# Editing a minibinder against a DUF615 domain-containing protein

The target is a DUF615 domain-containing protein from Desulfobulbus sp.

Target sequence: MQLSRSEQKRRIRELEKLVQELVAMPEPVLARLPATAEIIDLVREAGSMKGGARKRQVKYITKLLRGQPVDDLYSFVSRRRGVALEENRARQELEYLRDALLNEALEQQQLHQRQGRDWEEGWQSRVAAEIGSRFPAVDSRALARLAWLYSRSRQKRYGREIFRMLRAAREQERIASRAEQHS

Starting minibinder: MSEIERQYEEARRKILRVEERIRERGGRITRDDREILRNYARQMRYLFRRYPEYARELRRLIRRILRQ

Predicted starting complex, target first:
Amino acid sequence: MQLSRSEQKRRIRELEKLVQELVAMPEPVLARLPATAEIIDLVREAGSMKGGARKRQVKYITKLLRGQPVDDLYSFVSRRRGVALEENRARQELEYLRDALLNEALEQQQLHQRQGRDWEEGWQSRVAAEIGSRFPAVDSRALARLAWLYSRSRQKRYGREIFRMLRAAREQERIASRAEQHS
Amino acid sequence: MSEIERQYEEARRKILRVEERIRERGGRITRDDREILRNYARQMRYLFRRYPEYARELRRLIRRILRQ
């Protein structure tokens, strides 16, 4: 079965794009590539190269892969793209929850300023309570306190800490869910 | 009433309560009011991502308030 010269050039360009994606991957991912140790070492080495040396190594790896079955490598990259999309969606959900908590605190601060009353870091946050119901491992009182601190100082570090806590709580729920399925 | 319709009505009420508070202060929109409304716009864009008509209606409402 012979391809036209145009089809051969297109296949080489696609394979080179695959190699470029592989060399950009972090070390733990490269260790799991469905490829020979020789290919994995060459990809790892290219990832630490710059400019012309990197380009030459990418082309060399592409040439080696032309003579090998590569369907497993394409499948590996395709699954990884799907995981990245899912991780993006999960991140957006946590950002939504953080922003909702911060906005609740901003509104409470605005209302209490109108009354000339201070309000306490132990306040009852509806959003923090809902987060606690969804993620039982989270310290919902600590979340509310951080939002209170944000409302008083507007420092971004408090929002970052809220996000870190949400991310940790989500990971603990994922671990617990996997353990329950194996029981 | 469906769950998404209930969420839409709740979101609408939250936005309208911000407008009411602005009116109670004489109608002047503060920097804090703008931050609260912009945060609502982002939250509702996410919440109604699968219901673009609801997201558009809420965004129009927020923009109307911000123009004042």

Both the structures and the binding outcomes are computational predictions, and none has been measured by experiment.

## Round 1: Tyr40 to Leu

The starting design is the first baseline. Tyr40, in the binder's second helix, lies against the target's Glu107 and forms a hydrogen bond with it. With Leu in its place, the design ranks far worse, and Tyr stays.

The variant cannot be placed reliably on the target, so its contacts are unknown. Leu has neither a ring nor a hydroxyl, and probably cannot engage the glutamate as Tyr does.

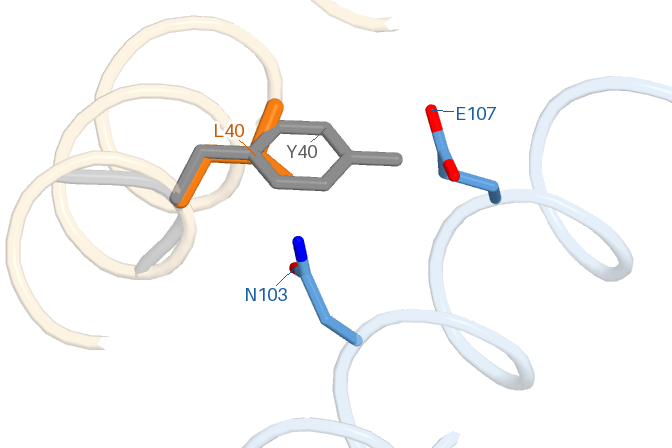
Tyr40 to Leu, overlaid on the baseline pose, with the old side chain in gray, the new one in orange and target residues Asn103 and Glu107 in blue. The close-ups each come from a single predicted structure, whose polar contacts are dashed; the text follows the consensus of the predictions, so the two can differ.

## Round 2: Arg50 to Asn

Arg50 sits in a binder loop and makes no consistent contact with the target. Predicted affinity increases when it becomes Asn, and this variant is the new baseline.

Asn50 has no lasting partner on the target either, so contacts do not explain the gain. Removing a positive charge or changing the loop's conformational preferences might help indirectly.

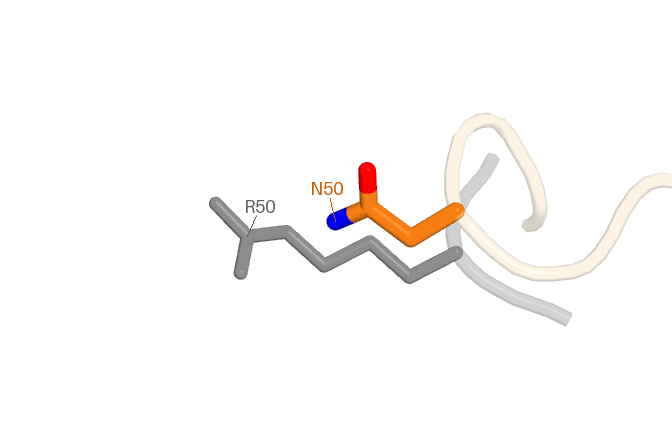
Arg50 to Asn, with no target residue near enough to show.

## Round 3: Tyr46 to Leu

Late in the second helix, binder Tyr46 rests against the target's Gln92, Glu93 and Tyr96. The edit to Leu decreases predicted affinity sharply and is discarded.

Leu46 still meets Gln92 and Tyr96 but no longer reaches Glu93. The broad aromatic ring likely covers this stretch of target helix more fully than a shorter, branched side chain can.

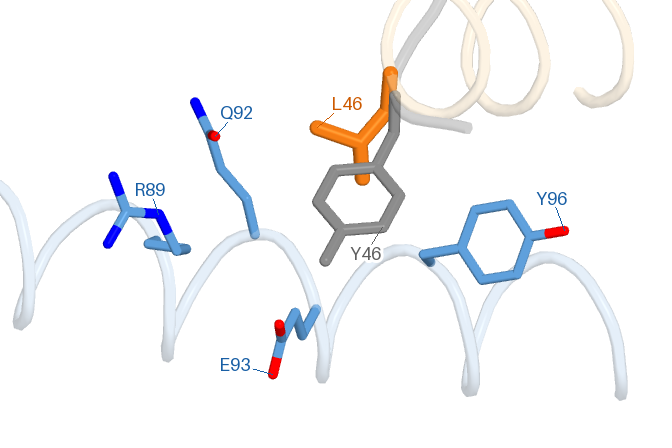
Tyr46 to Leu beside target residues Arg89, Gln92, Glu93 and Tyr96.

## Round 4: Gln43 to Met

Gln43, in the binder's second helix, contacts target residues Tyr96, Asp99 and Ala100 and donates a hydrogen bond to the backbone of Asp99. The Met variant ranks far better and becomes the baseline.

Met43 keeps the same neighbors without the hydrogen bond. Elsewhere, binder Arg42 now lies near the target's Arg98, a potentially repulsive pairing. The likely source of the gain is that flexible, nonpolar Met suits the ring of Tyr96 and the methyl group of Ala100. Burying a polar amide means stripping water from it, a cost that a hydrogen bond does not always repay.

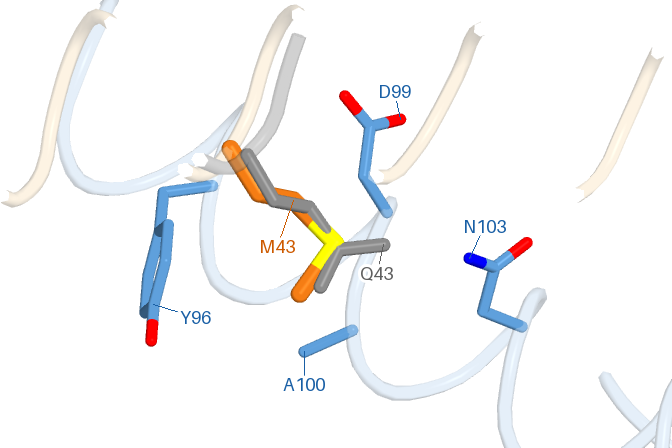
Gln43 to Met among target residues Tyr96, Asp99, Ala100 and Asn103.

## Round 5: Arg25 to Trp

In the baseline, Arg25 of the binder's first helix only grazes the target's Gln110. Replacing it with Trp leaves predicted affinity about the same, so Arg is retained.

Trp25 lies against both Gln110 and Arg114 of the target. These flexible, polar side chains may offer too little hydrophobic surface to reward the added contact.

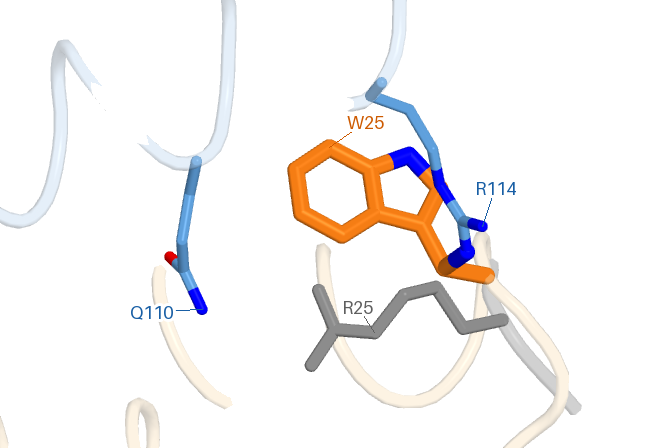
Arg25 to Trp near target residues Gln110 and Arg114.

## Round 6: Asn39 to Ser

Midway along the second helix, binder Asn39 sits against the target's Asn103 and shares a hydrogen bond with it. Ser at this position ranks far worse, leaving the baseline unchanged.

Ser39 still hydrogen-bonds to Asn103, but the close packing is gone, and binder Ile36 also loses its snug fit against the target's Asn103 and Glu107. Asn appears to supply both a polar group and the bulk that keeps this region seated.

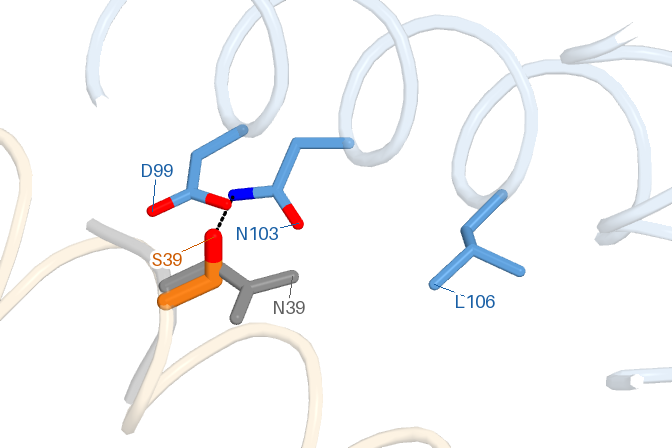
Asn39 to Ser with target residues Asp99, Asn103 and Leu106.

## Round 7: Tyr40 to Pro

This edit puts Pro in place of binder Tyr40, which meets the target's Glu107 through packing and a hydrogen bond. A large decrease in predicted affinity follows, and the edit is dropped.

No trustworthy bound arrangement emerges. Like Leu, Pro lacks the aromatic ring and hydroxyl. It also has no backbone amide hydrogen, so it may disrupt the second helix as well.

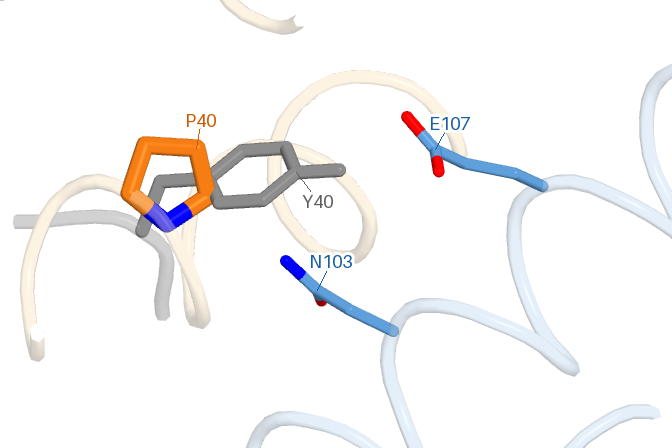
Tyr40 to Pro, overlaid on the baseline pose, with target residues Asn103 and Glu107.

## Round 8: Asp33 to Arg

Asp33, early in the binder's second helix, accepts a hydrogen bond from the target's Gln110. Reversing its charge with Arg makes the design rank worse, and Asp remains.

Arg33 makes only glancing contact with Gln110. The salt bridge from binder Arg21 to target Glu107 also disappears, while binder Arg49 comes near the similarly charged target Arg89. The lost polar interactions plausibly account for the decline, though their separate effects are unknown.

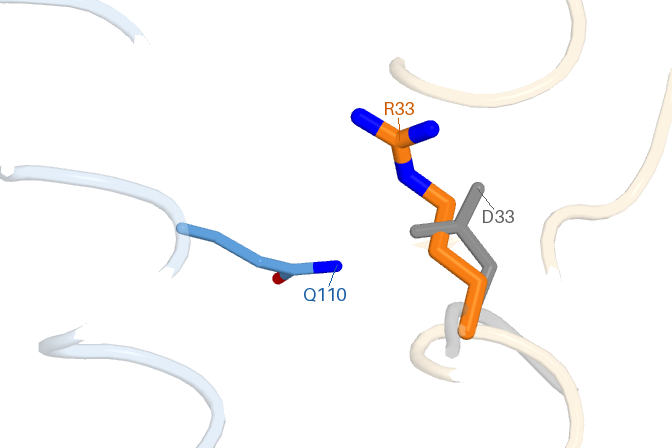
Asp33 to Arg next to target residue Gln110.

## Round 9: Ile36 to Leu

Binder Ile36, in the second helix, nestles among the target's Asn103, Leu106 and Glu107, with a backbone hydrogen bond to Asn103. Predicted affinity decreases with its isomer Leu, so the baseline keeps Ile.

Leu36 preserves these interactions, and the contacts at this site do not explain the loss. Binder Arg49 again approaches target Arg89. One possibility is that Ile, which branches closer to the backbone, matches the local surface more closely.

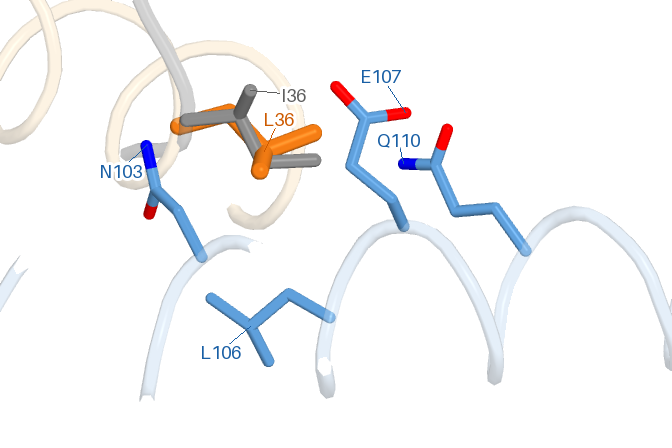
Ile36 to Leu among target residues Asn103, Leu106, Glu107 and Gln110.

## Round 10: Ile36 to Pro

Here Pro replaces the same binder Ile36, whose target neighbors are Asn103, Leu106 and Glu107. The variant ranks far worse and is set aside.

Its position on the target is too uncertain for contacts to be read. Pro probably both loses the fit of Ile and distorts the helical backbone that bonds to Asn103.

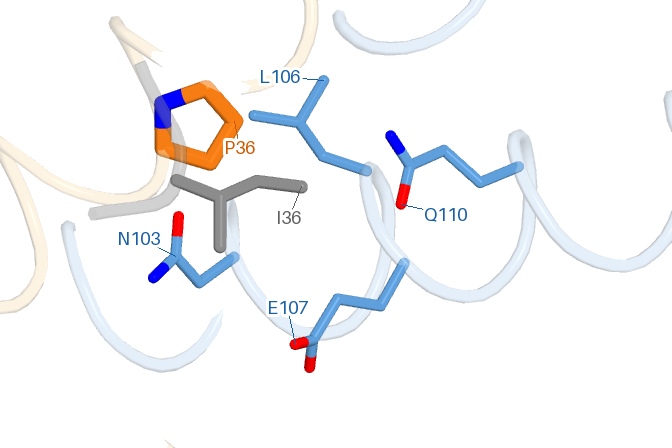
Ile36 to Pro, overlaid on the baseline pose, with target residues Asn103, Leu106, Glu107 and Gln110.

## Round 11: Ile36 to Arg

Binder Ile36, seated against target Asn103, Leu106 and Glu107, now becomes the long, positively charged Arg. Predicted affinity decreases steeply, and Ile stays.

Arg36 retains the old contacts and adds a hydrogen bond to the target's Gln110, so the contacts alone do not account for the result. Partly burying a charge beside Leu106 may be costly. Together with Leu and Pro, this edit suggests that the site favors the particular nonpolar shape of Ile.

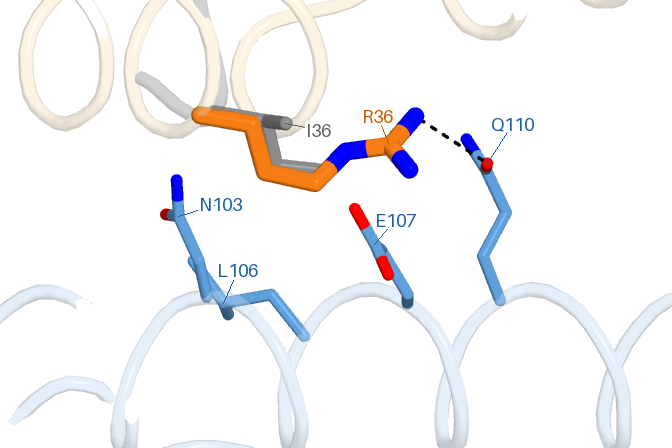
Ile36 to Arg among target residues Asn103, Leu106, Glu107 and Gln110.

## Round 12: Glu35 to Ile

Glu35, in the binder's second helix, touches the target's Leu106 and Tyr150, hydrogen-bonds to Tyr150 and forms a salt bridge with Arg154. With Ile here the design ranks better, and the edit joins Asn50 and Met43 in the baseline.

Ile35 contacts only Leu106. A hydrophobic partner for that leucine is apparently worth more than the polar interactions given up, perhaps because water competes for them. Arg154 also still has a salt-bridge partner in binder Asp32.

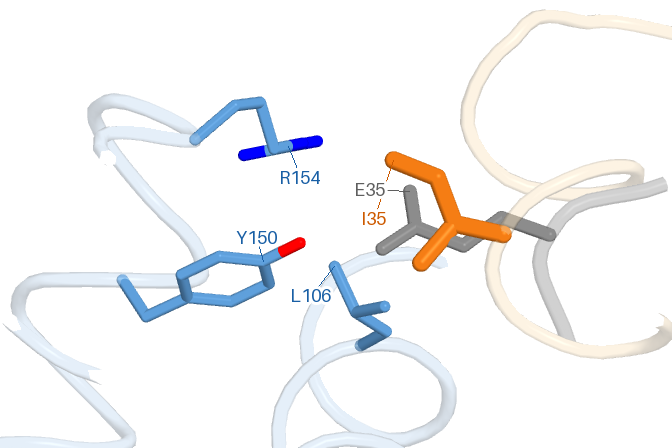
Glu35 to Ile with target residues Leu106, Tyr150 and Arg154.

## Round 13: Asn39 to Ser

In the baseline that now carries Ile35, binder Asn39 lies against target Asp99 and Asn103 and hydrogen-bonds to the latter. The edit to Ser decreases predicted affinity and is not kept.

Ser39 holds only the hydrogen bond, again suggesting that it is too small for the site. Binder Arg42 is no longer close to target Arg98, but any relief of repulsion does not make up the loss. The penalty is milder than in round 6, so an edit's cost can depend on the surrounding sequence.

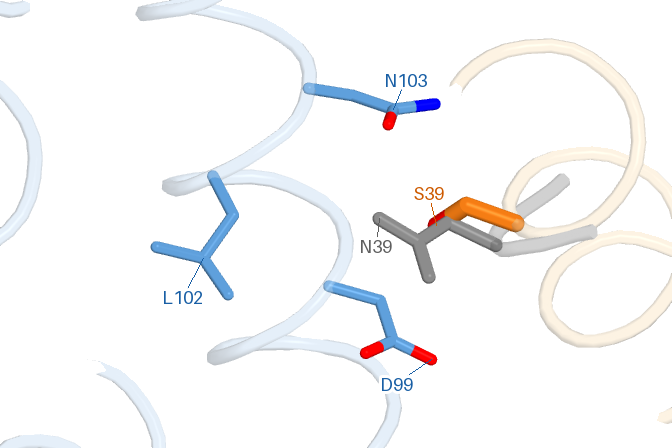
Asn39 to Ser with target residues Asp99, Leu102 and Asn103.

## Round 14: Asp32 to Glu

Near the start of the second helix, binder Asp32 forms a salt bridge with Arg154 in a target loop. Lengthening it to Glu gives a design that ranks worse, so Asp is kept.

Glu32 maintains the salt bridge and also leans against Arg154, leaving no lost contact to blame. The longer side chain may sacrifice more conformational freedom to make the same charge pair.

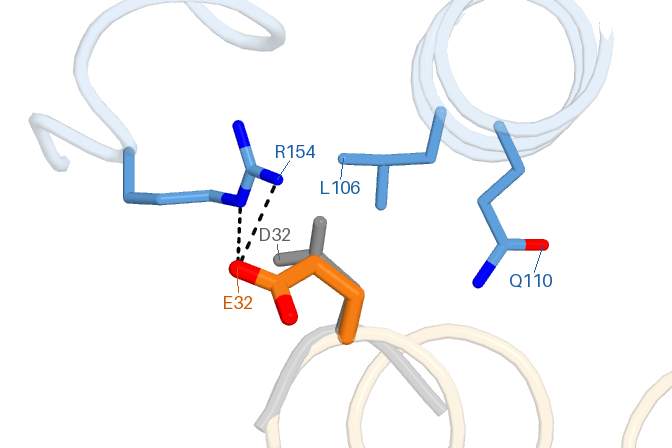
Asp32 to Glu near target residues Leu106, Gln110 and Arg154.

## Round 15: Asn39 to Val

Val takes the place of binder Asn39, which contacts target Asp99 and Asn103 and hydrogen-bonds to Asn103. Predicted affinity decreases greatly, and the baseline stands.

The variant has no dependable modeled placement on the target. Val is close to Asn in size, but its side chain cannot form hydrogen bonds. Read alongside Ser, it suggests that this position needs both polarity and reach.

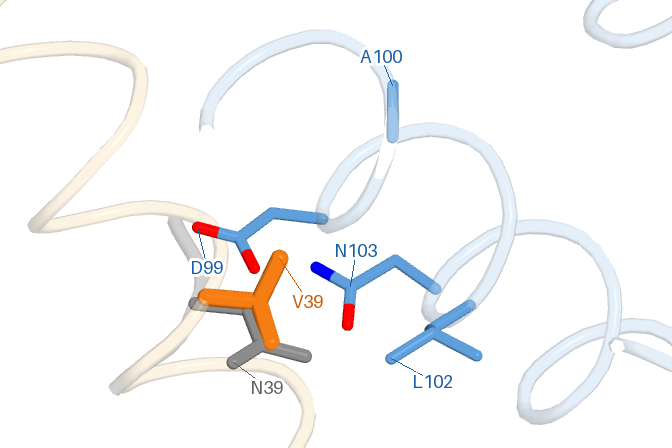
Asn39 to Val, overlaid on the baseline pose, with target residues Asp99, Ala100, Leu102 and Asn103.

## Round 16: Leu47 to His

Leu47, toward the end of the binder's second helix, just brushes the target's Tyr96. The His variant ranks about level with the baseline and is not adopted.

His47 makes similarly faint contact with Tyr96. The position is probably too peripheral for this change in polarity to matter.

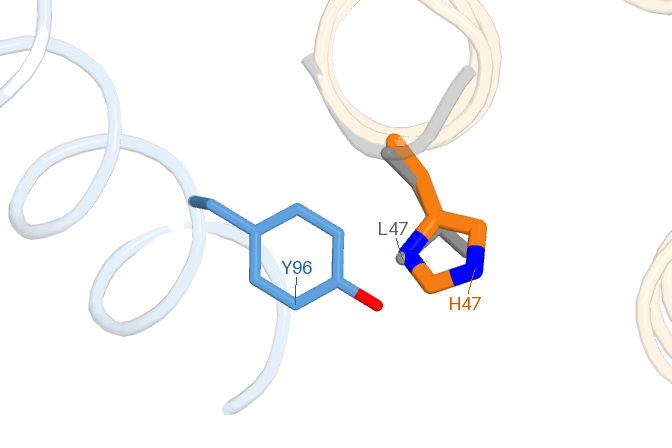
Leu47 to His beside target residue Tyr96.

## The design with Glu35 to Ile, Gln43 to Met and Arg50 to Asn

The best design overall is the baseline established in round 12. It ranks far better than the starting minibinder, and its interface is modeled with confidence.

Final sequence: MSEIERQYEEARRKILRVEERIRERGGRITRDDRIILRNYARMMRYLFRNYPEYARELRRLIRRILRQ

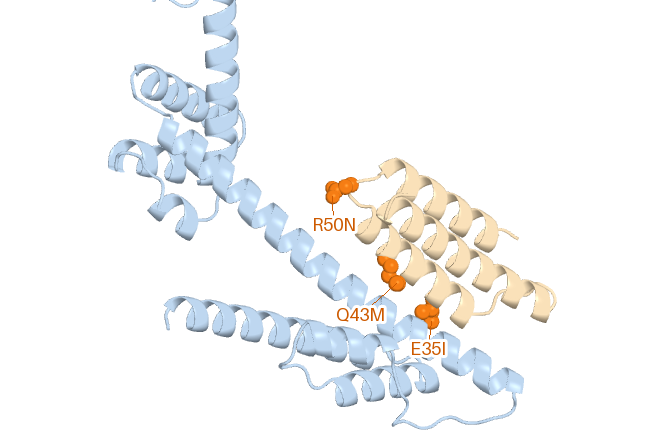
The final complex, with the target in pale blue, the binder in pale orange and the side chains that differ from the start as orange spheres.

## What this target wants from a binder

The predictions favor an interface carried by the binder's second helix, laid along the target's helical surface from Gln92 to Gln110. Nonpolar side chains suit its hydrophobic patches: binder Met43 against target Tyr96 and Ala100, and binder Ile35 and Ile36 against target Leu106. Tyr is favored at binder position 46, where it spans target Gln92, Glu93 and Tyr96.

Around these, the models favor polar groups of particular size. Binder Asn39 pairs with target Asn103, Tyr40 with target Glu107, Asp33 with target Gln110 and Asp32 with target Arg154. From the first helix, binder Arg21 and Glu24 add salt bridges to target Glu107 and Arg114, though neither position is tested by an edit. Away from the interface, Asn is preferred to Arg at binder position 50.

Within the binder, the predictions argue against Pro at 36 or 40, Leu in place of Tyr40 or Tyr46, Ser or Val at 39, Leu or Arg at 36, Arg at 33 and Glu at 32. Added contacts alone do not reliably increase predicted affinity; matching each side chain's shape and polarity to the surface it faces appears to matter more.